Substitutions in a minibinder for ZinT

The target is the bacterial metal-binding protein ZinT.

Target sequence: MNIRTSTNTNIRMSTQSVKDRALTDWQGDWQSIYPLLQDGTLDAVFEHKAEHDPSKTPEAYKAYYEEGYKTTTERIVIDGDQVTFYEKNQPHTGTIAYDGYEILTYDKGNRGVRYIFKQTGEVEGVPAFIQFSDHIIAPQKSGHFHLYWGDDRAKLLEEVTHWPTYFPAAMTKDDILHDMLAH

Starting binder sequence: DSNYLEYLEANLDVTVTVGDKVYKRKVTMTFYEDNEAGEWVPSSVDEEGYKKAQAIMDEIAQKIIDAIIAAN

A model of the two together, with the target as the first chain:
Amino acid sequence: MNIRTSTNTNIRMSTQSVKDRALTDWQGDWQSIYPLLQDGTLDAVFEHKAEHDPSKTPEAYKAYYEEGYKTTTERIVIDGDQVTFYEKNQPHTGTIAYDGYEILTYDKGNRGVRYIFKQTGEVEGVPAFIQFSDHIIAPQKSGHFHLYWGDDRAKLLEEVTHWPTYFPAAMTKDDILHDMLAH
Amino acid sequence: DSNYLEYLEANLDVTVTVGDKVYKRKVTMTFYEDNEAGEWVPSSVDEEGYKKAQAIMDEIAQKIIDAIIAAN
Repeated sequence: MNIRTSTNTNIRMSTQSVKDRALTDWQGDWQSIYPLLQDGTLDAVFEHKAEHDPSKTPEAYKAYYEEGYKTTTERIVIDGDQVTFYEKNQPHTGTIAYDGYEILTYDKGNRGVRYIFKQTGEVEGVPAFIQFSDHIIAPQKSGHFHLYWGDDRAKLLEEVTHWPTYFPAAMTKDDILHDMLAH
Repeated sequence: DSNYLEYLEANLDVTVTVGDKVYKRKVTMTFYEDNEAGEWVPSSVDEEGYKKAQAIMDEIAQKIIDAIIAAN
């Protein structure tokens, strides 16, 4: 039996122009993933990562994500132009407006995008700035995201080790675990 | 969907000839990286990202070849 094979792989880098987005791309009710790290639900994720990259132990992965995920803000609701931060079940609601995007260059030379919103009022318990990162650079509904918040717009852009992470509140622990293991 | 700032797009063409029969298959994949989390996902545009994307496409190609041969 004569068998001949031929394969051709073309790999190219593509870039896209960043576009402005509306707050409605993050519309919804969002849960922090941090409680799932704390209760051991994500331990299977760290075991999985260690199997595919044995340069780190599952414990090293968990410690890395502990620093990344930790937050006391367990829930965020975005509705229209309003954001509500829940801390210990205490809501604080403020109005935020789009403040542009920023393109970041990381140490490896690769790039990312932050979408920045600014509080239009002075409500205590609502930060002056919030910054979304979800890998999306044009109008599109977010599936889950990192959120950075505080009073110093420029200093927040320097943060790359602490990135509180939010998933839709309607997702169960099993749904989230399955999603993370699929990646 | 290509709503990422930077990504790798890999296009694989496989041809397998078994005697007089010719089989052709095409596969396209997109690779990106979550830069804030520091988690590697094969969408890096650096040399390491290209190597990982190539390795994944090579594995896919071999699975396609094996499946075609097994069917003949």

All structures and outcomes here are computed predictions, not measurements.

What does Ala10Arg/Gln54Tyr do to the starting binder? Its first-strand Ala10 only grazes target Asn10 and Ile11, while its helical Gln54 rests on target Thr9 and Ile11.

Prediction: The pair is predicted to diminish binding. No reliable pose emerges to show which larger side chain is responsible.

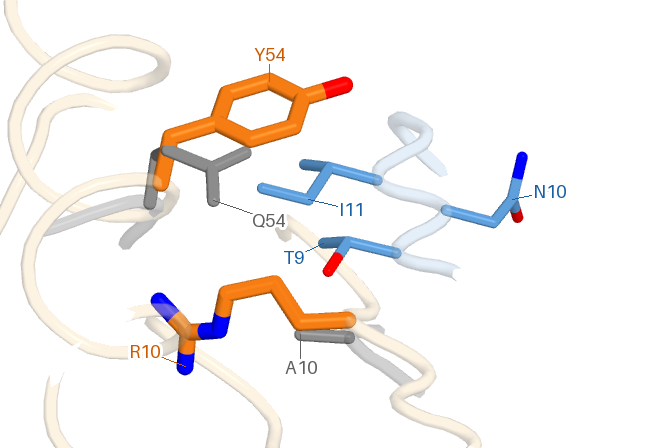
Ala10Arg/Gln54Tyr near target Thr9, Asn10 and Ile11, with old side chains gray, new ones orange and target residues blue. Only one of the repeated predictions is pictured each time, with dashes for its possible hydrogen bonds; a bond that most other predictions lack is treated as absent in the text.

What about Ala10Lys/Glu36Tyr? The binder's loop residue Glu36 forms a salt bridge with target Arg114 and hydrogen bonds with Tyr106, Ser133 and Trp163.

Prediction: This mutant is predicted to be strongly deleterious. It cannot be placed confidently; losing the glutamate's polar contacts may contribute.

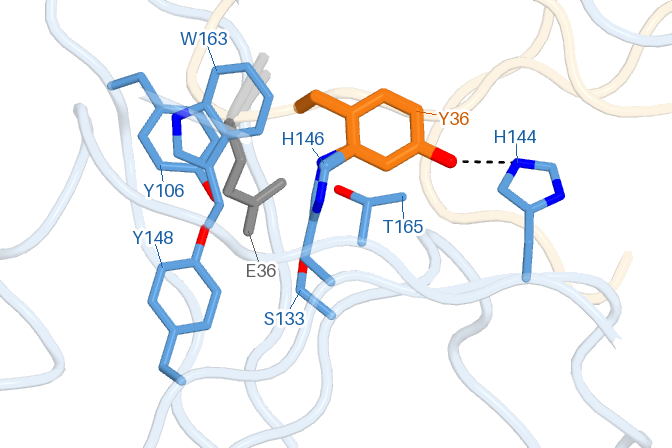
Glu36Tyr among target Tyr106, Ser133 and Trp163.

How does Met57Tyr/Ile69Tyr fare? These binder helix residues lie against target Thr9 and Ile3, respectively.

Prediction: Binding is predicted to diminish sharply. No dependable complex results, perhaps because the rings are too bulky here.

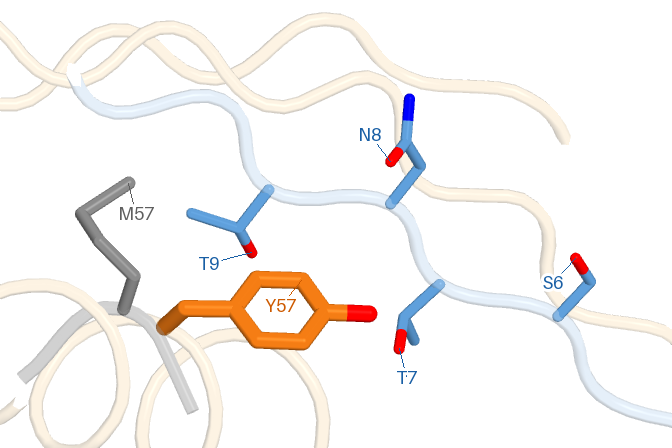
Met57Tyr overlaid on the parent's pose, beside target Ser6 through Thr9.

What follows from Val14Glu/Tyr32Ser? The binder's first-strand Val14 touches target Thr7, while its second-strand Tyr32 has no steady target partner.

Prediction: The substitutions are predicted to be highly deleterious. The pose is uncertain; adding charge at a packing site or removing a ring could disturb the binder's fold.

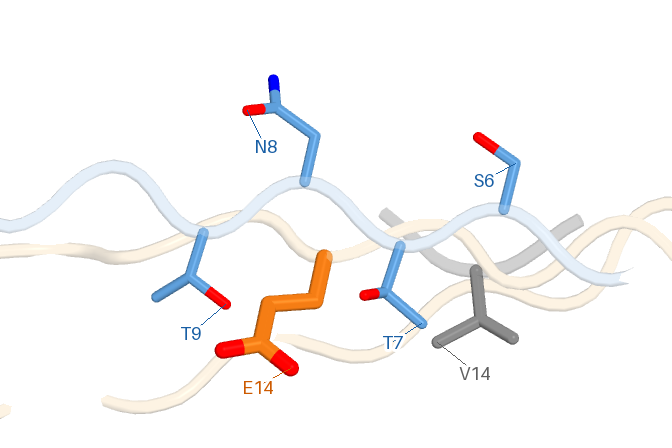
Val14Glu overlaid on the parent's pose, near target Thr7.

What is the effect of Tyr7Thr/Asn11Gln? These first-strand residues make backbone hydrogen bonds with target Ser14 and Asn10, and the tyrosine's side chain also contacts target Ser14 and Gln16.

Prediction: The change is predicted to be neutral, and the parent stays. The tyrosine's side-chain contacts vanish but both backbone bonds persist, suggesting that strand pairing matters more here.

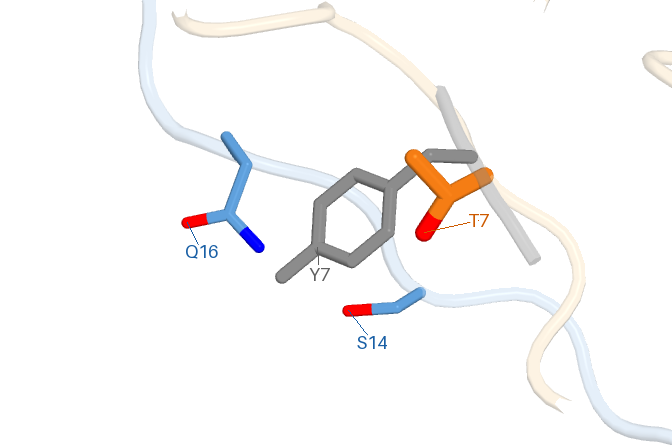
Tyr7Thr beside target Ser14 and Gln16.

And Tyr4Ile/Asp13Leu, on the same strand? Binder Tyr4 leans on target His135, and Asp13 pairs with the backbone of target Asn8.

Prediction: Binding is predicted to stay about level, so neither is kept. Ile4 meets target Thr15 and Arg111, and Leu13 preserves the pairing. Nearby gains and losses may cancel.

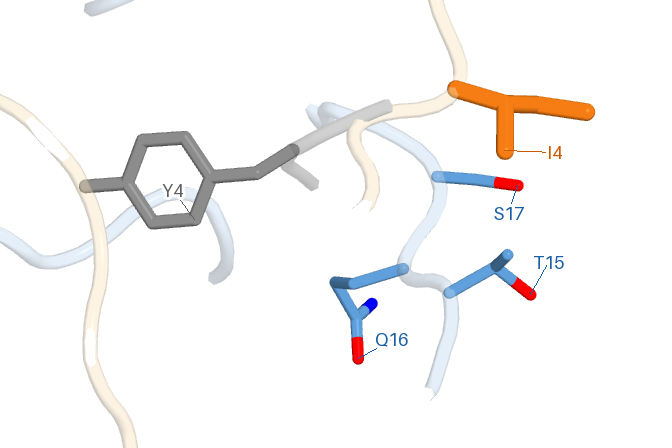
Tyr4Ile near target Thr15, with the parent overlaid on the mutant's pose.

What happens with Leu8Gln/Ala10Ile? The binder's first-strand Leu8 nestles against target Ile11 and Met13, close to the lightly engaged Ala10.

Prediction: This pair is predicted to be deleterious. There is no trustworthy pose, though polar glutamine plausibly suits that greasy patch less well.

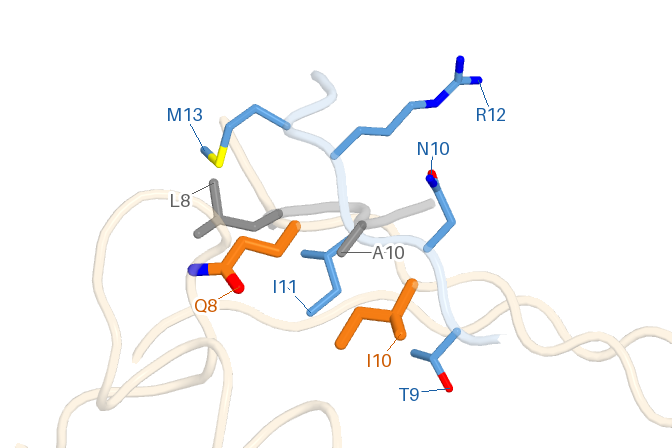
Leu8Gln/Ala10Ile along target Thr9 through Met13.

How does Asn11Ser/Glu39Tyr compare? Binder Asn11 pairs with target Asn10; third-strand Glu39 forms a salt bridge with target Lys49 and a hydrogen bond with Tyr65.

Prediction: The mutant is predicted to be neutral and is set aside. Ser11 keeps the backbone bond while Tyr39 finds no steady partner, so the salt bridge seems dispensable.

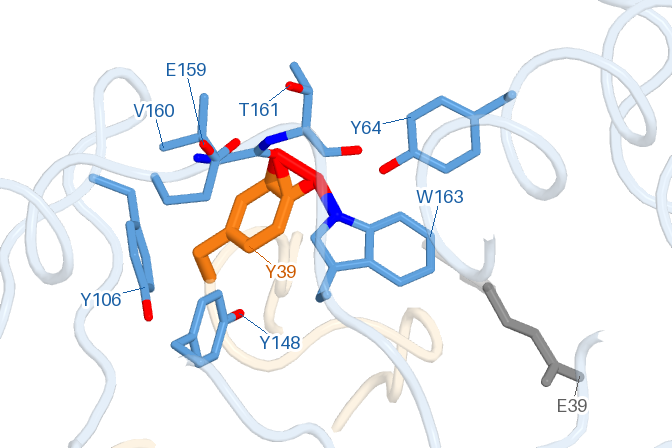
Glu39Tyr near target Tyr64, Tyr106 and Trp163, with the parent overlaid on the mutant's pose.

What does Glu6Thr/Tyr7Met do? In the binder's first strand, Glu6 forms a salt bridge with target Arg111, and Tyr7 lies over target Ser14 and Gln16.

Prediction: It is predicted to boost binding and becomes the parent. Thr6 now touches target Met13, Met7 retains the packing, and binder Asn3 switches its backbone bond from target Ile137 to Val18. Threonine favors strands and may help extend the pairing, though neither substitution is tested alone.

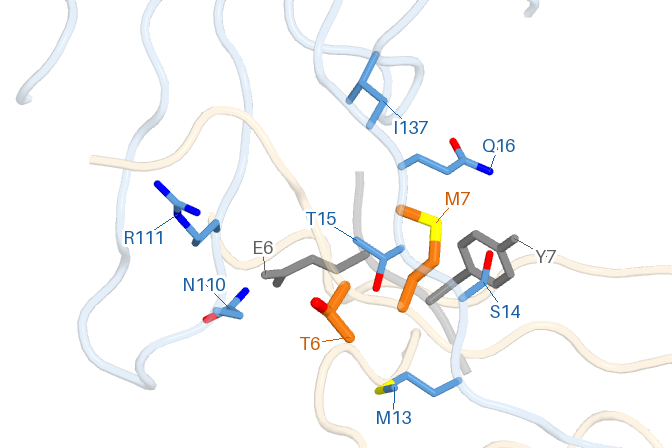
Glu6Thr/Tyr7Met with target Met13, Ser14, Gln16 and Arg111.

What comes of Asn3Asp/Glu9Asp? The binder's loop residue Asn3 pairs with target Val18, and first-strand Glu9 holds target Arg12 by a backbone bond and a salt bridge.

Prediction: The pair is predicted to be beneficial and is carried forward. Both backbone bonds remain. Asp3 adds a hydrogen bond to target Tyr101 and packing against Tyr101 and Ile103, while Asp9 trades the salt bridge for a hydrogen bond to target Ser14. Either short side chain may anchor the strand better.

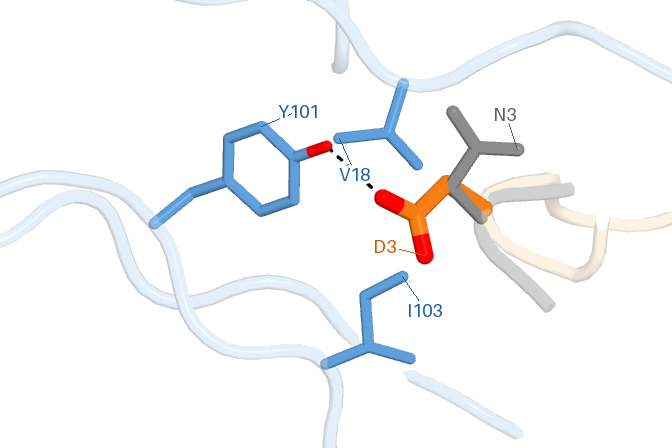
Asn3Asp beside target Val18, Tyr101 and Ile103.

How about Met7Val/Trp40Leu? Binder Met7 covers target Ser14 and Gln16, and third-strand Trp40 just brushes target Lys49 and His183.

Prediction: These substitutions are predicted to diminish binding. Val7 keeps its backbone bond but packs only against target Gln16, and Leu40 skims target His135. Lost bulk at either site may matter, although shortening position 7 was tolerated earlier.

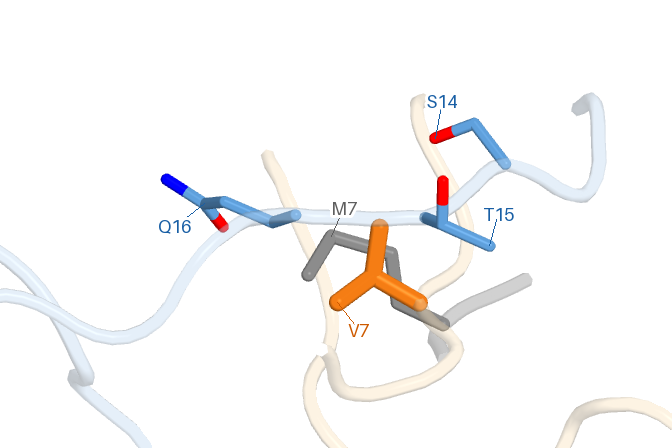
Met7Val beside target Ser14, Thr15 and Gln16.

What if the combination is Glu36Asp/Trp40Leu? In this parent, Glu36, like Trp40, makes only glancing contacts, with target Tyr64, His146 and Trp163.

Prediction: This is predicted to be severely deleterious. Asp36 contacts target Tyr65 and Trp163, Leu40 has no steady partner, and binder Asp34 loses its hydrogen bond to target His135. These shifts do not readily explain so large a drop.

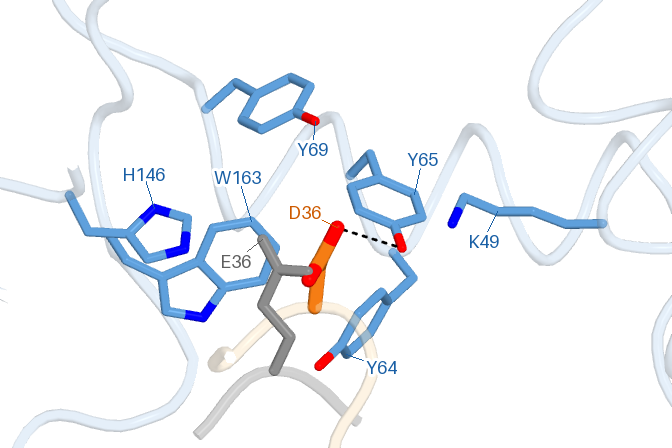
Glu36Asp among target Tyr64, Tyr65, His146 and Trp163.

Where does Tyr32Leu/Ser43Arg lead? Binder Tyr32 now rests on target His135, and loop residue Ser43 on target Asn110.

Prediction: Binding is predicted to diminish. Leu32 still reaches target His135, but Arg43 disengages. Leucine may replace the ring poorly, or arginine may not suit the loop.

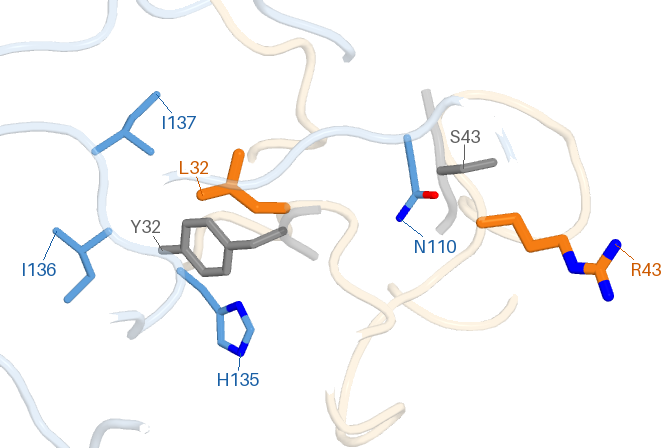
Tyr32Leu/Ser43Arg near target Asn110 and His135.

What results from Thr17Val/Tyr50Arg? The binder's first-strand Thr17 pairs with target Arg4, while helical Tyr50 presses on target Ile11 and hydrogen-bonds to the Met13 backbone.

Prediction: The mutant is predicted to be deleterious. Val17 preserves the old contacts whereas Arg50 scarcely reaches its partners, making the lost tyrosine the likelier cause.

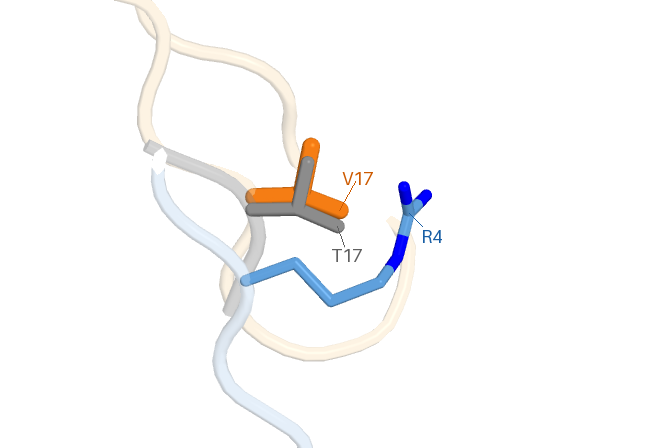
Thr17Val beside target Arg4, with the parent overlaid on the mutant's pose.

How does Asp13Ser/Ser43Phe fare? Binder Asp13 pairs with target Asn8, and Ser43 sits against target Asn110.

Prediction: Together they are predicted to boost binding, and both are kept. Ser13 maintains the pairing, and Phe43 only grazes target Asn110. Elsewhere, binder Asp34 gains a salt bridge to target Lys49 while some strand packing is lost, leaving the cause unclear.

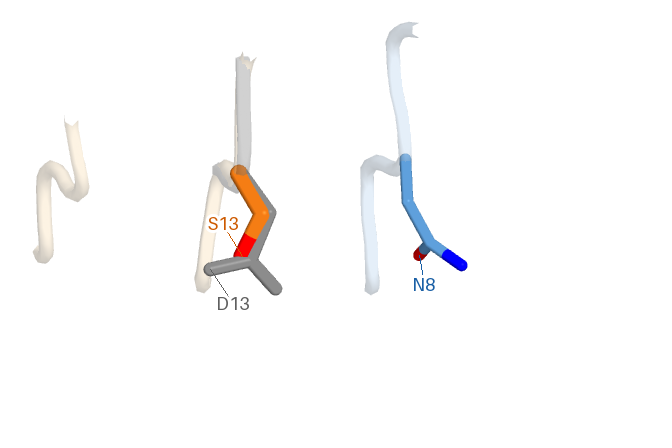
Asp13Ser beside target Asn8, with the parent overlaid on the mutant's pose.

What about Asp3Ala/Leu8Glu? Binder Asp3 engages target Val18, Tyr101 and Ile103, and Leu8 touches target Ile11.

Prediction: The pair is predicted to diminish binding greatly. No reliable pose is found. Removing a hydrogen-bonding side chain and placing charge beside isoleucine could both be costly.

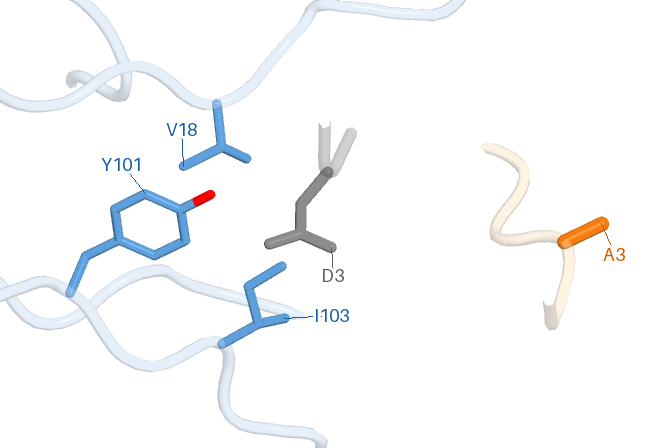
Asp3Ala overlaid on the parent's pose, near target Val18, Tyr101 and Ile103.

The best design overall carries Asn3Asp/Glu6Thr/Tyr7Met/Glu9Asp/Asp13Ser/Ser43Phe. Its interface is modelled confidently, and it is predicted to bind far better than the start.

Final binder sequence: DSDYLTMLDANLSVTVTVGDKVYKRKVTMTFYEDNEAGEWVPFSVDEEGYKKAQAIMDEIAQKIIDAIIAAN

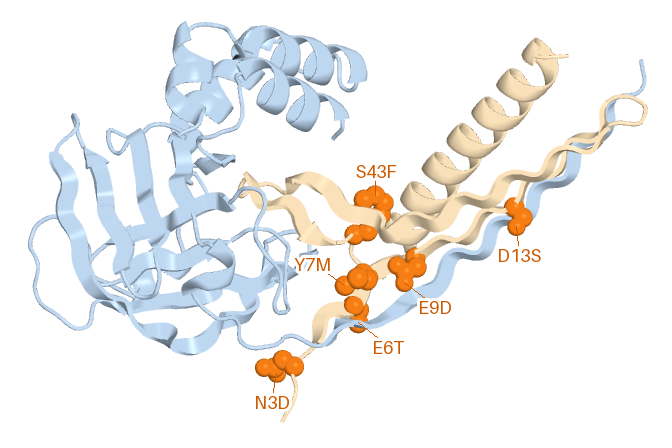
The final complex, with the target pale blue, the binder pale orange and substituted side chains as orange spheres.

What, then, does ZinT want from a binder? The predictions favor extended backbone pairing between binder positions 3 to 19 and target residues 18 to 2. Binder positions 11 and 13 contribute through their backbones and accept several side chains. Largely nonpolar packing flanks the pairing: binder Leu5 on target Val113 and Ile137, Leu8 and Tyr50 on target Ile11, Met57 on target Thr9, and Ile69 on target Ile3. Binder residues 33 to 44 add a more changeable patch around target Tyr106, Asn110 and Trp163.

The favored substitutions come as pairs: small Thr6 with flexible Met7, short acidic Asp3 with Asp9, and Ser13 with Phe43. With the caution that no substitution is tested alone, the predictions argue against polar or charged residues at binder position 8, larger ones at 10, charge at 14 or 50, tyrosines at 57 and 69, and replacing Glu36 or the aromatic rings at 32 and 40.